# Tuning a minibinder against a Penicillium acyl-CoA N-acyltransferase

Target, an acyl-CoA N-acyltransferase from Penicillium: MGLNFTSRVAKHLQRNSDFFVIIYGKDQDSEFGPIGTLFLESSHREMAHHRCSKLGIGILKKYQYYETEAINWALNWAFNSAGLHRVEMNVPSWNMRRCKLCDKMGFNTEGERKECYFKDDEWWNEVNMSMLQRDWKKR

Starting binder: SILEEVEPDKEFEKQIKKDLKDYELIFVLQLTMKNGDIFSQYYLQSKDEKKKDEPPIVLLIKEN

In silico complex, binder last:
Amino acid sequence: MGLNFTSRVAKHLQRNSDFFVIIYGKDQDSEFGPIGTLFLESSHREMAHHRCSKLGIGILKKYQYYETEAINWALNWAFNSAGLHRVEMNVPSWNMRRCKLCDKMGFNTEGERKECYFKDDEWWNEVNMSMLQRDWKKR
Amino acid sequence: SILEEVEPDKEFEKQIKKDLKDYELIFVLQLTMKNGDIFSQYYLQSKDEKKKDEPPIVLLIKEN
């Protein structure tokens, strides 16, 4: 048995910059159920040298308290494992809870795309937020 | 943070084999973050050779 699990694991992680993650909750009966999804959208191949990815997350309303922990996990992977320079989050302006959460977590608002979403007979902005690796390391 | 390979939870591995039959569990990593959060990361690959280029699916469990 000459396997080097650390080298194999590291190579696998480095090769797969796009992740699709299913978040599972564990109950008292040792049953596991999916409670949300999370993904890091890598740049187009020609833009990969910029080391920037977009973070998407969706968690069932009942389990929204996991959102901070899930985002923290994703940031750790992005900055420590994938070596990204920058992580972006684009949040619809109607989602004030997420906007406030991301701001509290240290994301910076860089701007808004005006009225690019239509919902509930209203037009809403897209809030463009980001975090840089150096700022994450200071946290 | 500390990242280490661990053995899969036996009950969850059984559930994965039952519920995600088209996927193979490759390895499990456990991450202990600086703030004390502990996550288990189950990496799954499609058994379909035509889908080997698809991104892996990661099942994420908060342990504490």

None of these binders has been made or tested, so every structure and binding effect is a computed prediction.

## 1. Pro55Lys

Q: The starting design is our incumbent, the best so far. Its loop residue Pro55 rests against target Asp18. Does the Pro55Lys variant show enhanced predicted affinity?

A: No, greatly diminished, and the complex cannot be modelled reliably. Lysine might seem a natural partner for aspartate, but this version of the binder may depend on proline to stiffen the loop.

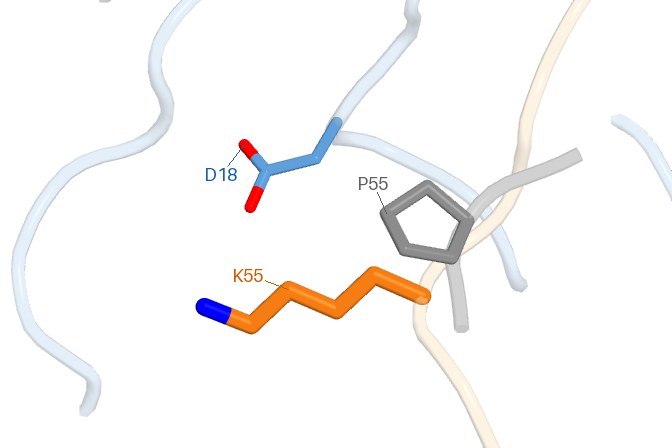
Pro55Lys beside target Asp18, overlaid on the incumbent's pose, with the old side chain gray, the new one orange and target residues blue. Only one of the repeated predictions is pictured each time, with dashes for its possible hydrogen bonds; only those that persist from model to model count as bonds in the text.

## 2. Phe39Gln and Pro56Ile

Q: Phe39, on the binder's third strand, lies against target Glu69 and Trp73, while loop residue Pro56 touches target Asn16. Would you keep the Phe39Gln/Pro56Ile variant or drop it?

A: Drop it; predicted binding suffers badly, and no trustworthy pose emerges. Losing the aromatic ring beside the target's tryptophan could be responsible, as could loosening the loop.

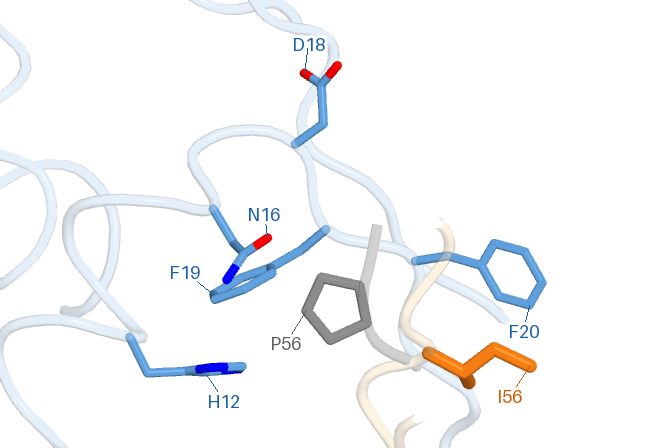
Pro56Ile overlaid on the incumbent's pose, near target Asn16, Asp18 and Phe20.

## 3. Ile61Val and Glu63Lys

Q: Ile61, on the binder's fourth strand, meets target Phe32; Glu63, in the loop beyond, has no stable partner. Quick sanity check on Ile61Val/Glu63Lys: gain, loss, or wash?

A: A predicted loss. Val61 still reaches Phe32 and Lys63 finds no partner, while binder Met33 slips off target Asn76. The shorter valine may cover the ring less well, though the charge reversal could also matter.

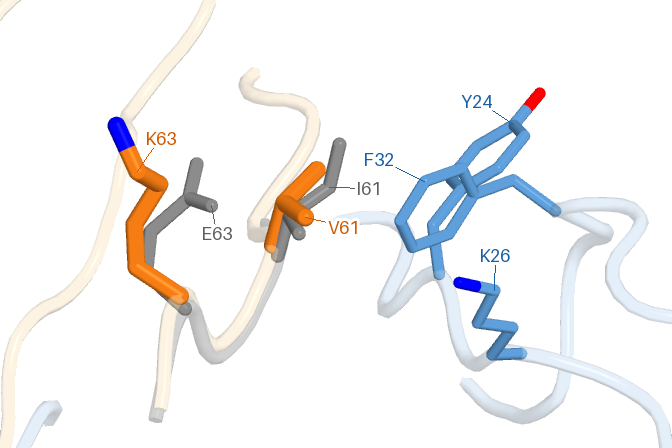
Ile61Val and Glu63Lys with target Tyr24, Lys26 and Phe32.

## 4. Asp37His and Ile61Glu

Q: Asp37, on the third strand, sits near the like-charged target Glu69, and Ile61 touches target Phe32. True or false: the Asp37His/Ile61Glu variant would outperform the incumbent.

A: False, it is predicted to underperform by far, with no dependable pose. Any relief of charge repulsion at position 37 is plausibly outweighed by putting a carboxylate against a hydrophobic ring.

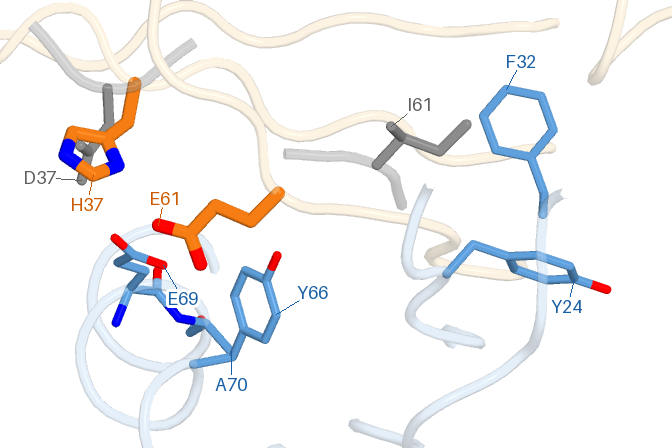
Asp37His and Ile61Glu overlaid on the incumbent's pose, with target Tyr24, Phe32 and Glu69.

## 5. Phe12Arg

Q: Phe12, in the binder's helix, nestles against target Tyr24 and Phe32. Up, down, or flat: predicted binding after Phe12Arg?

A: Up, making this the new incumbent. Arg12 stays against Phe32 and forms a salt bridge with target Asp27. Binder Asp19 now hydrogen-bonds to target Tyr24 and binder Leu20 meets target Ile22, although a few other contacts fade. Arginine probably suits this spot because its long stem can cover a ring while its tip reaches an acid.

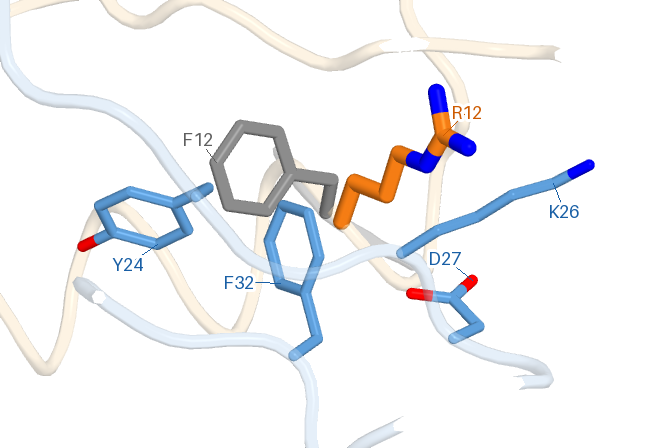
Phe12Arg with target Tyr24, Asp27 and Phe32.

## 6. Glu4Tyr and Glu63Asp

Q: Glu4, on the first strand, grazes target Phe5, and Glu63 now has a backbone hydrogen bond with target Lys26. I need a binder at least as good as the incumbent. Does Glu4Tyr/Glu63Asp clear that bar?

A: No, it falls short in the prediction. Tyr4 only brushes target Met1 and Asn4, and Asp63 loses the hydrogen bond. Binder Lys62 also leaves target Tyr66 for the like-charged Lys26, which may add to the cost.

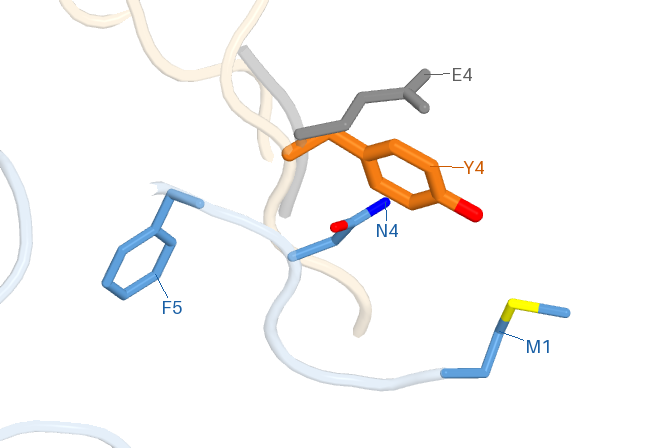
Glu4Tyr with target Met1, Asn4 and Phe5.

## 7. Gln41Glu and Leu59Ala

Q: Gln41, on the third strand, leans on target Trp73 and hydrogen-bonds to it. Leu59, on the fourth, touches target Tyr24. Does the Gln41Glu/Leu59Ala variant show enhanced predicted affinity?

A: Yes, enhanced, and both mutations join the incumbent. Each new residue keeps its predecessor's contacts, and binder Ile16 now reaches Tyr24 too. Alanine may leave room for the helix to settle against that tyrosine, though this pair alone cannot assign the credit.

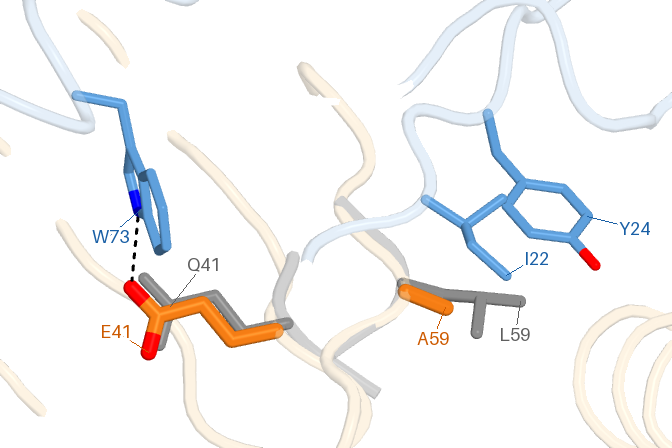
Gln41Glu and Leu59Ala with target Ile22, Tyr24 and Trp73.

## 8. Glu4Met and Phe39Val

Q: Glu4 skims target Met1 and Phe5, while Phe39 spans target Glu69 and Trp73. Would you keep the Glu4Met/Phe39Val variant or drop it?

A: Drop it; modelled binding suffers heavily. Met4 has no lasting contact, Val39 retains only Trp73, and binder Leu3, Ile26 and Leu29 each lose a contact. Valine is probably too short to replace the ring, although it is not tested alone.

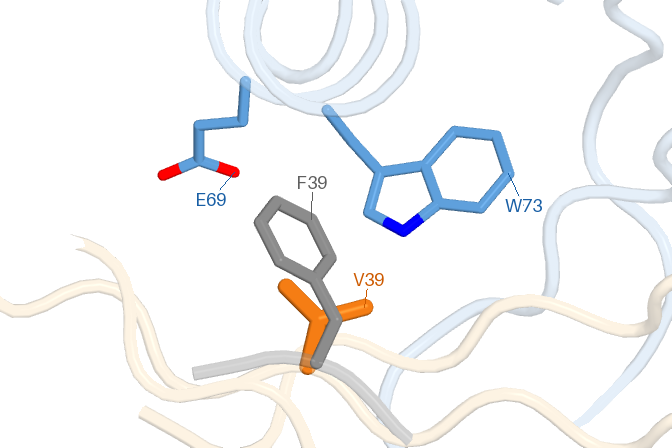
Phe39Val with target Glu69 and Trp73.

## 9. Ile16Glu and Pro55Lys

Q: Ile16, in the helix, sits against target Tyr24 and Phe32; Pro55 now only grazes target Asn16 and Asp18. Quick sanity check on Ile16Glu/Pro55Lys: gain, loss, or wash?

A: A large predicted loss. The binder docks differently, and neither new residue holds on to the target. A charge probably fits poorly between the two aromatic rings, but the loop mutation may contribute.

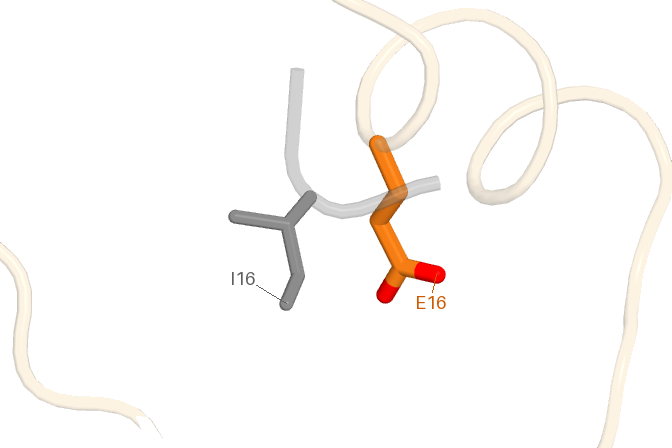
Ile16Glu, with the old binder overlaid on the new pose and no target residue near enough to draw.

## 10. Phe27Lys and Pro55Lys

Q: Phe27, on the second strand, touches target Val9 and His12, and Pro55 skims target Asn16 and Asp18. True or false: the Phe27Lys/Pro55Lys variant would outperform the incumbent.

A: True, it is predicted to outperform it, and it takes over as incumbent. The pose shifts: Lys27 has no stable contact, while Lys55 hydrogen-bonds to the backbone of target Ser17. Binder Tyr23 gains a hydrogen bond to target Gln14, Leu20 meets target Phe5, and Asp19 settles on target Tyr24.

Pro55Lys fared badly in variants 1 and 9, so its value seems to depend on context. Perhaps giving up Phe27's contacts lets the binder move to where Lys55 is useful.

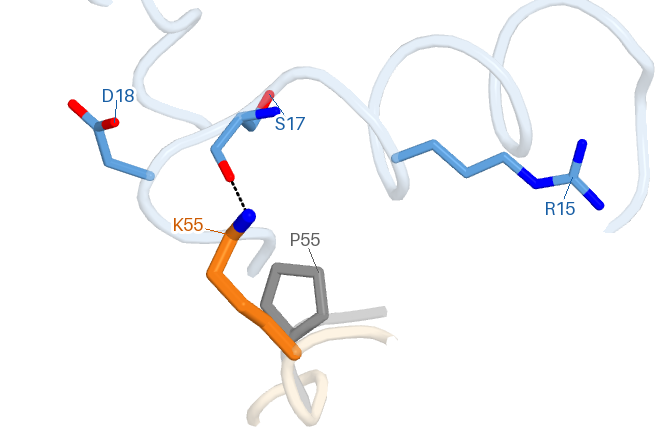
Pro55Lys near target Arg15, Ser17 and Asp18, with the old binder overlaid on the new pose.

## 11. Phe39His and Ile57Arg

Q: Phe39 covers target Glu69 and Trp73, and Ile57, on the fourth strand, touches target Gln14 and Phe20. Up, down, or flat: predicted binding after Phe39His/Ile57Arg?

A: Down. Arg57 adds hydrogen bonds to target Gln14 and the Phe5 backbone, but His39 loses Glu69, and binder Tyr23 and Lys55 lose their bonds to target Gln14 and Ser17. Arginine may simply displace existing interactions, while histidine offers a smaller, more polar ring.

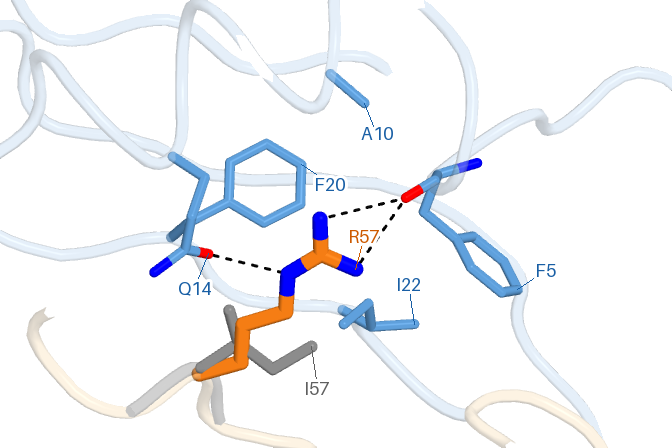
Ile57Arg with target Phe5, Gln14, Phe20 and Ile22.

## 12. Phe39Trp and Ala59Gln

Q: Phe39 lies on target Glu69 and Trp73, and Ala59 on target Tyr24. I need to at least match the incumbent. Does Phe39Trp/Ala59Gln clear that bar?

A: No, it is predicted to fall far short. Trp39 adds target Ala70 and Gln59 hydrogen-bonds to Tyr24, yet binder Asp19, Leu20 and Lys62 lose their packing against target Tyr24, Ile22 and Glu69, respectively. Either larger side chain could be crowding its neighbours away.

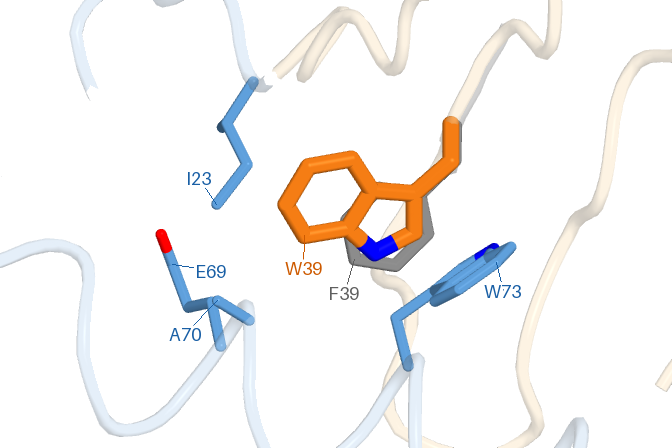
Phe39Trp with target Ile23, Glu69, Ala70 and Trp73.

## 13. Glu41Gln

Q: Glu41 rests on target Trp73 and hydrogen-bonds to it. Does the Glu41Gln variant show enhanced predicted affinity over the incumbent?

A: No, comparable, so Glu41 stays. Glutamine makes the same contacts, and either residue can accept a hydrogen bond from the indole NH. Charge seems unimportant here, which points to Leu59Ala as the likelier source of the gain in variant 7.

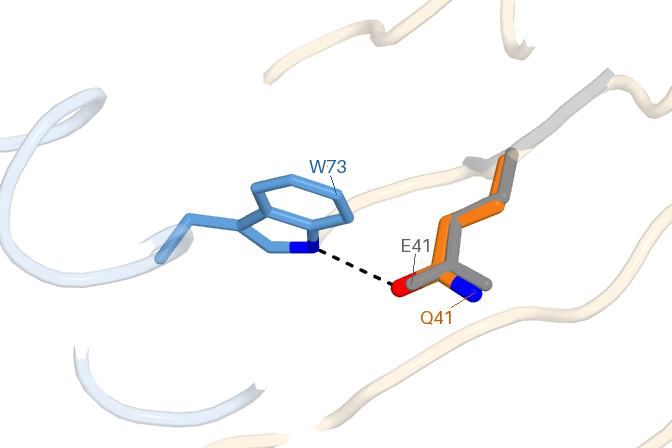
Glu41Gln with target Trp73.

## 14. Leu31Phe and Glu41Arg

Q: Leu31, on the second strand, lightly brushes target Trp73 and Asn76, while Glu41 hydrogen-bonds to Trp73. Would you keep the Leu31Phe/Glu41Arg variant or drop it?

A: Drop it; computed binding suffers greatly. Phe31 makes no steady contact, and binder Met33 leaves target Asn72. Arg41 still touches Trp73, but its side chain cannot accept the hydrogen bond, which probably explains part of the loss.

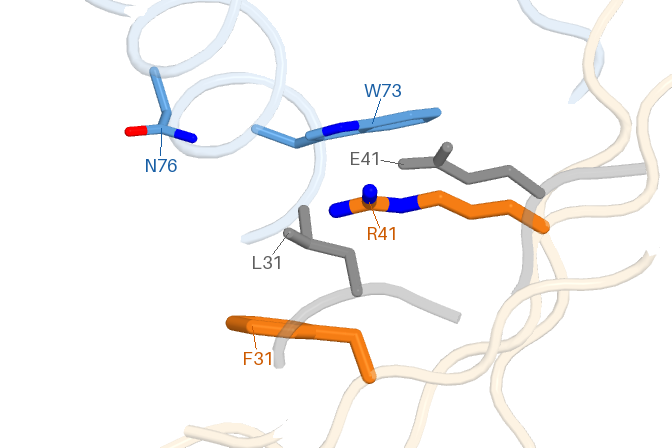
Leu31Phe and Glu41Arg with target Trp73 and Asn76.

## 15. Tyr23Gln and Ala59Ser

Q: Tyr23, on the second strand, hydrogen-bonds to target Gln14, and Ala59 touches target Tyr24. Quick sanity check on Tyr23Gln/Ala59Ser: gain, loss, or wash?

A: A large predicted loss, with no reliable pose to inspect. Glutamine may lack tyrosine's reach, or serine's hydroxyl may be unwelcome in a snug, nonpolar spot.

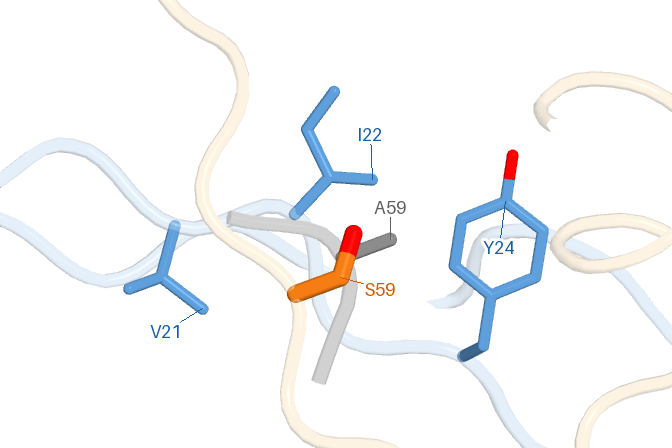
Ala59Ser overlaid on the incumbent's pose, with target Val21, Ile22 and Tyr24.

## 16. Lys51Gln and Val58Lys

Q: Loop residue Lys51 sits near the like-charged target Lys11. Val58, on the fourth strand, touches target Val21 and pairs backbones with target Phe20 and Ile22. True or false: Lys51Gln/Val58Lys would outperform the incumbent.

A: False, it is expected to underperform badly. The binder adopts another pose, in which neither new residue has a stable partner. Valine favors strands and suits a hydrophobic neighbour, so lysine probably disrupts the pairing, outweighing any repulsion relieved at position 51.

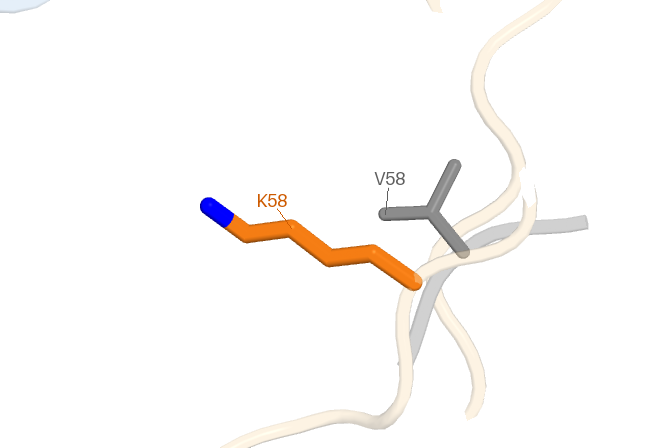
Val58Lys, with the old binder overlaid on the new pose and no target residue within drawing range.

## 17. Glu54Pro and Leu60Val

Q: Loop residue Glu54 forms a salt bridge with target Arg15. Leu60, on the fourth strand, touches target Val21 and Trp73 and pairs backbones with target Ile22 and Tyr24. Up, down, or flat: predicted binding after Glu54Pro/Leu60Val?

A: Down. Val60 keeps all those contacts and adds target Ile23, but Pro54 loses the salt bridge. That makes position 54 the likelier cause, even though binder Asp48 gains a bridge to target Lys11.

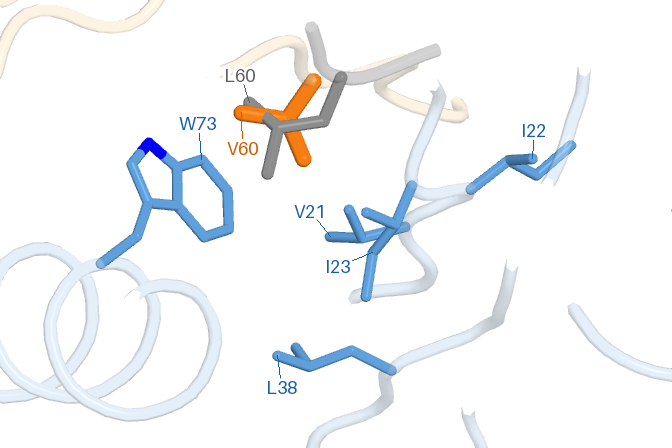
Leu60Val with target Val21, Ile22, Ile23 and Trp73.

## What this target wants

The best design is variant 10, which carries Phe12Arg, Phe27Lys, Gln41Glu, Pro55Lys and Leu59Ala. It has a confidently modelled interface and is predicted to bind far better than the starting design.

Final binder: SILEEVEPDKEREKQIKKDLKDYELIKVLQLTMKNGDIFSEYYLQSKDEKKKDEKPIVALIKEN

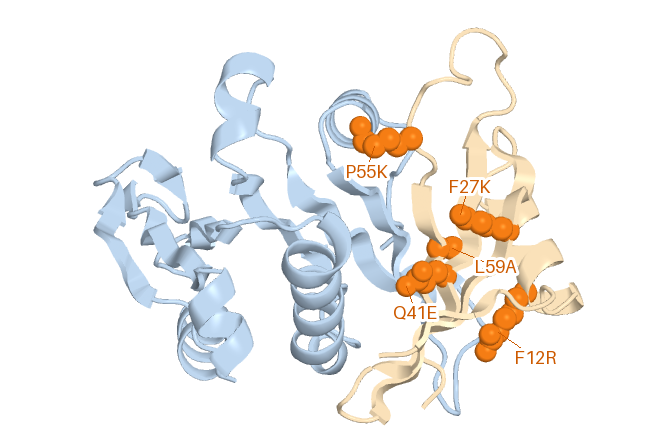
The final complex, with the target pale blue, the binder pale orange and side chains changed from the start as orange spheres.

The predictions favor a binder that pairs its fourth strand with target residues Phe20 to Tyr24. Val58 and Leu60 supply the backbone hydrogen bonds, with hydrophobic Ile57 and Ile61 on either side and a small alanine at position 59.

Target Tyr24 and Phe32 also take the binder's helix, where hydrophobic Ile16 covers both rings and Asp19 hydrogen-bonds to the tyrosine. Arginine is favored over phenylalanine at position 12, although its salt bridge does not persist in the final model.

Target Trp73 appears to want phenylalanine at binder position 39 and a hydrogen-bond acceptor, glutamate or glutamine, at 41. Polar links complete the interface: binder Tyr23 to target Gln14, Glu54 to Arg15, Lys62 to Glu69, and Lys55 to Ser17. That last lysine is favored only alongside Lys27.

The predictions argue against charges at binder positions 16, 58 and 61, arginine at 41, polar residues at 59, and replacing Phe39. Those changes all came in pairs, so the blame is inferred, but they suggest preserving the strand pairing and aromatic contacts before chasing extra hydrogen bonds.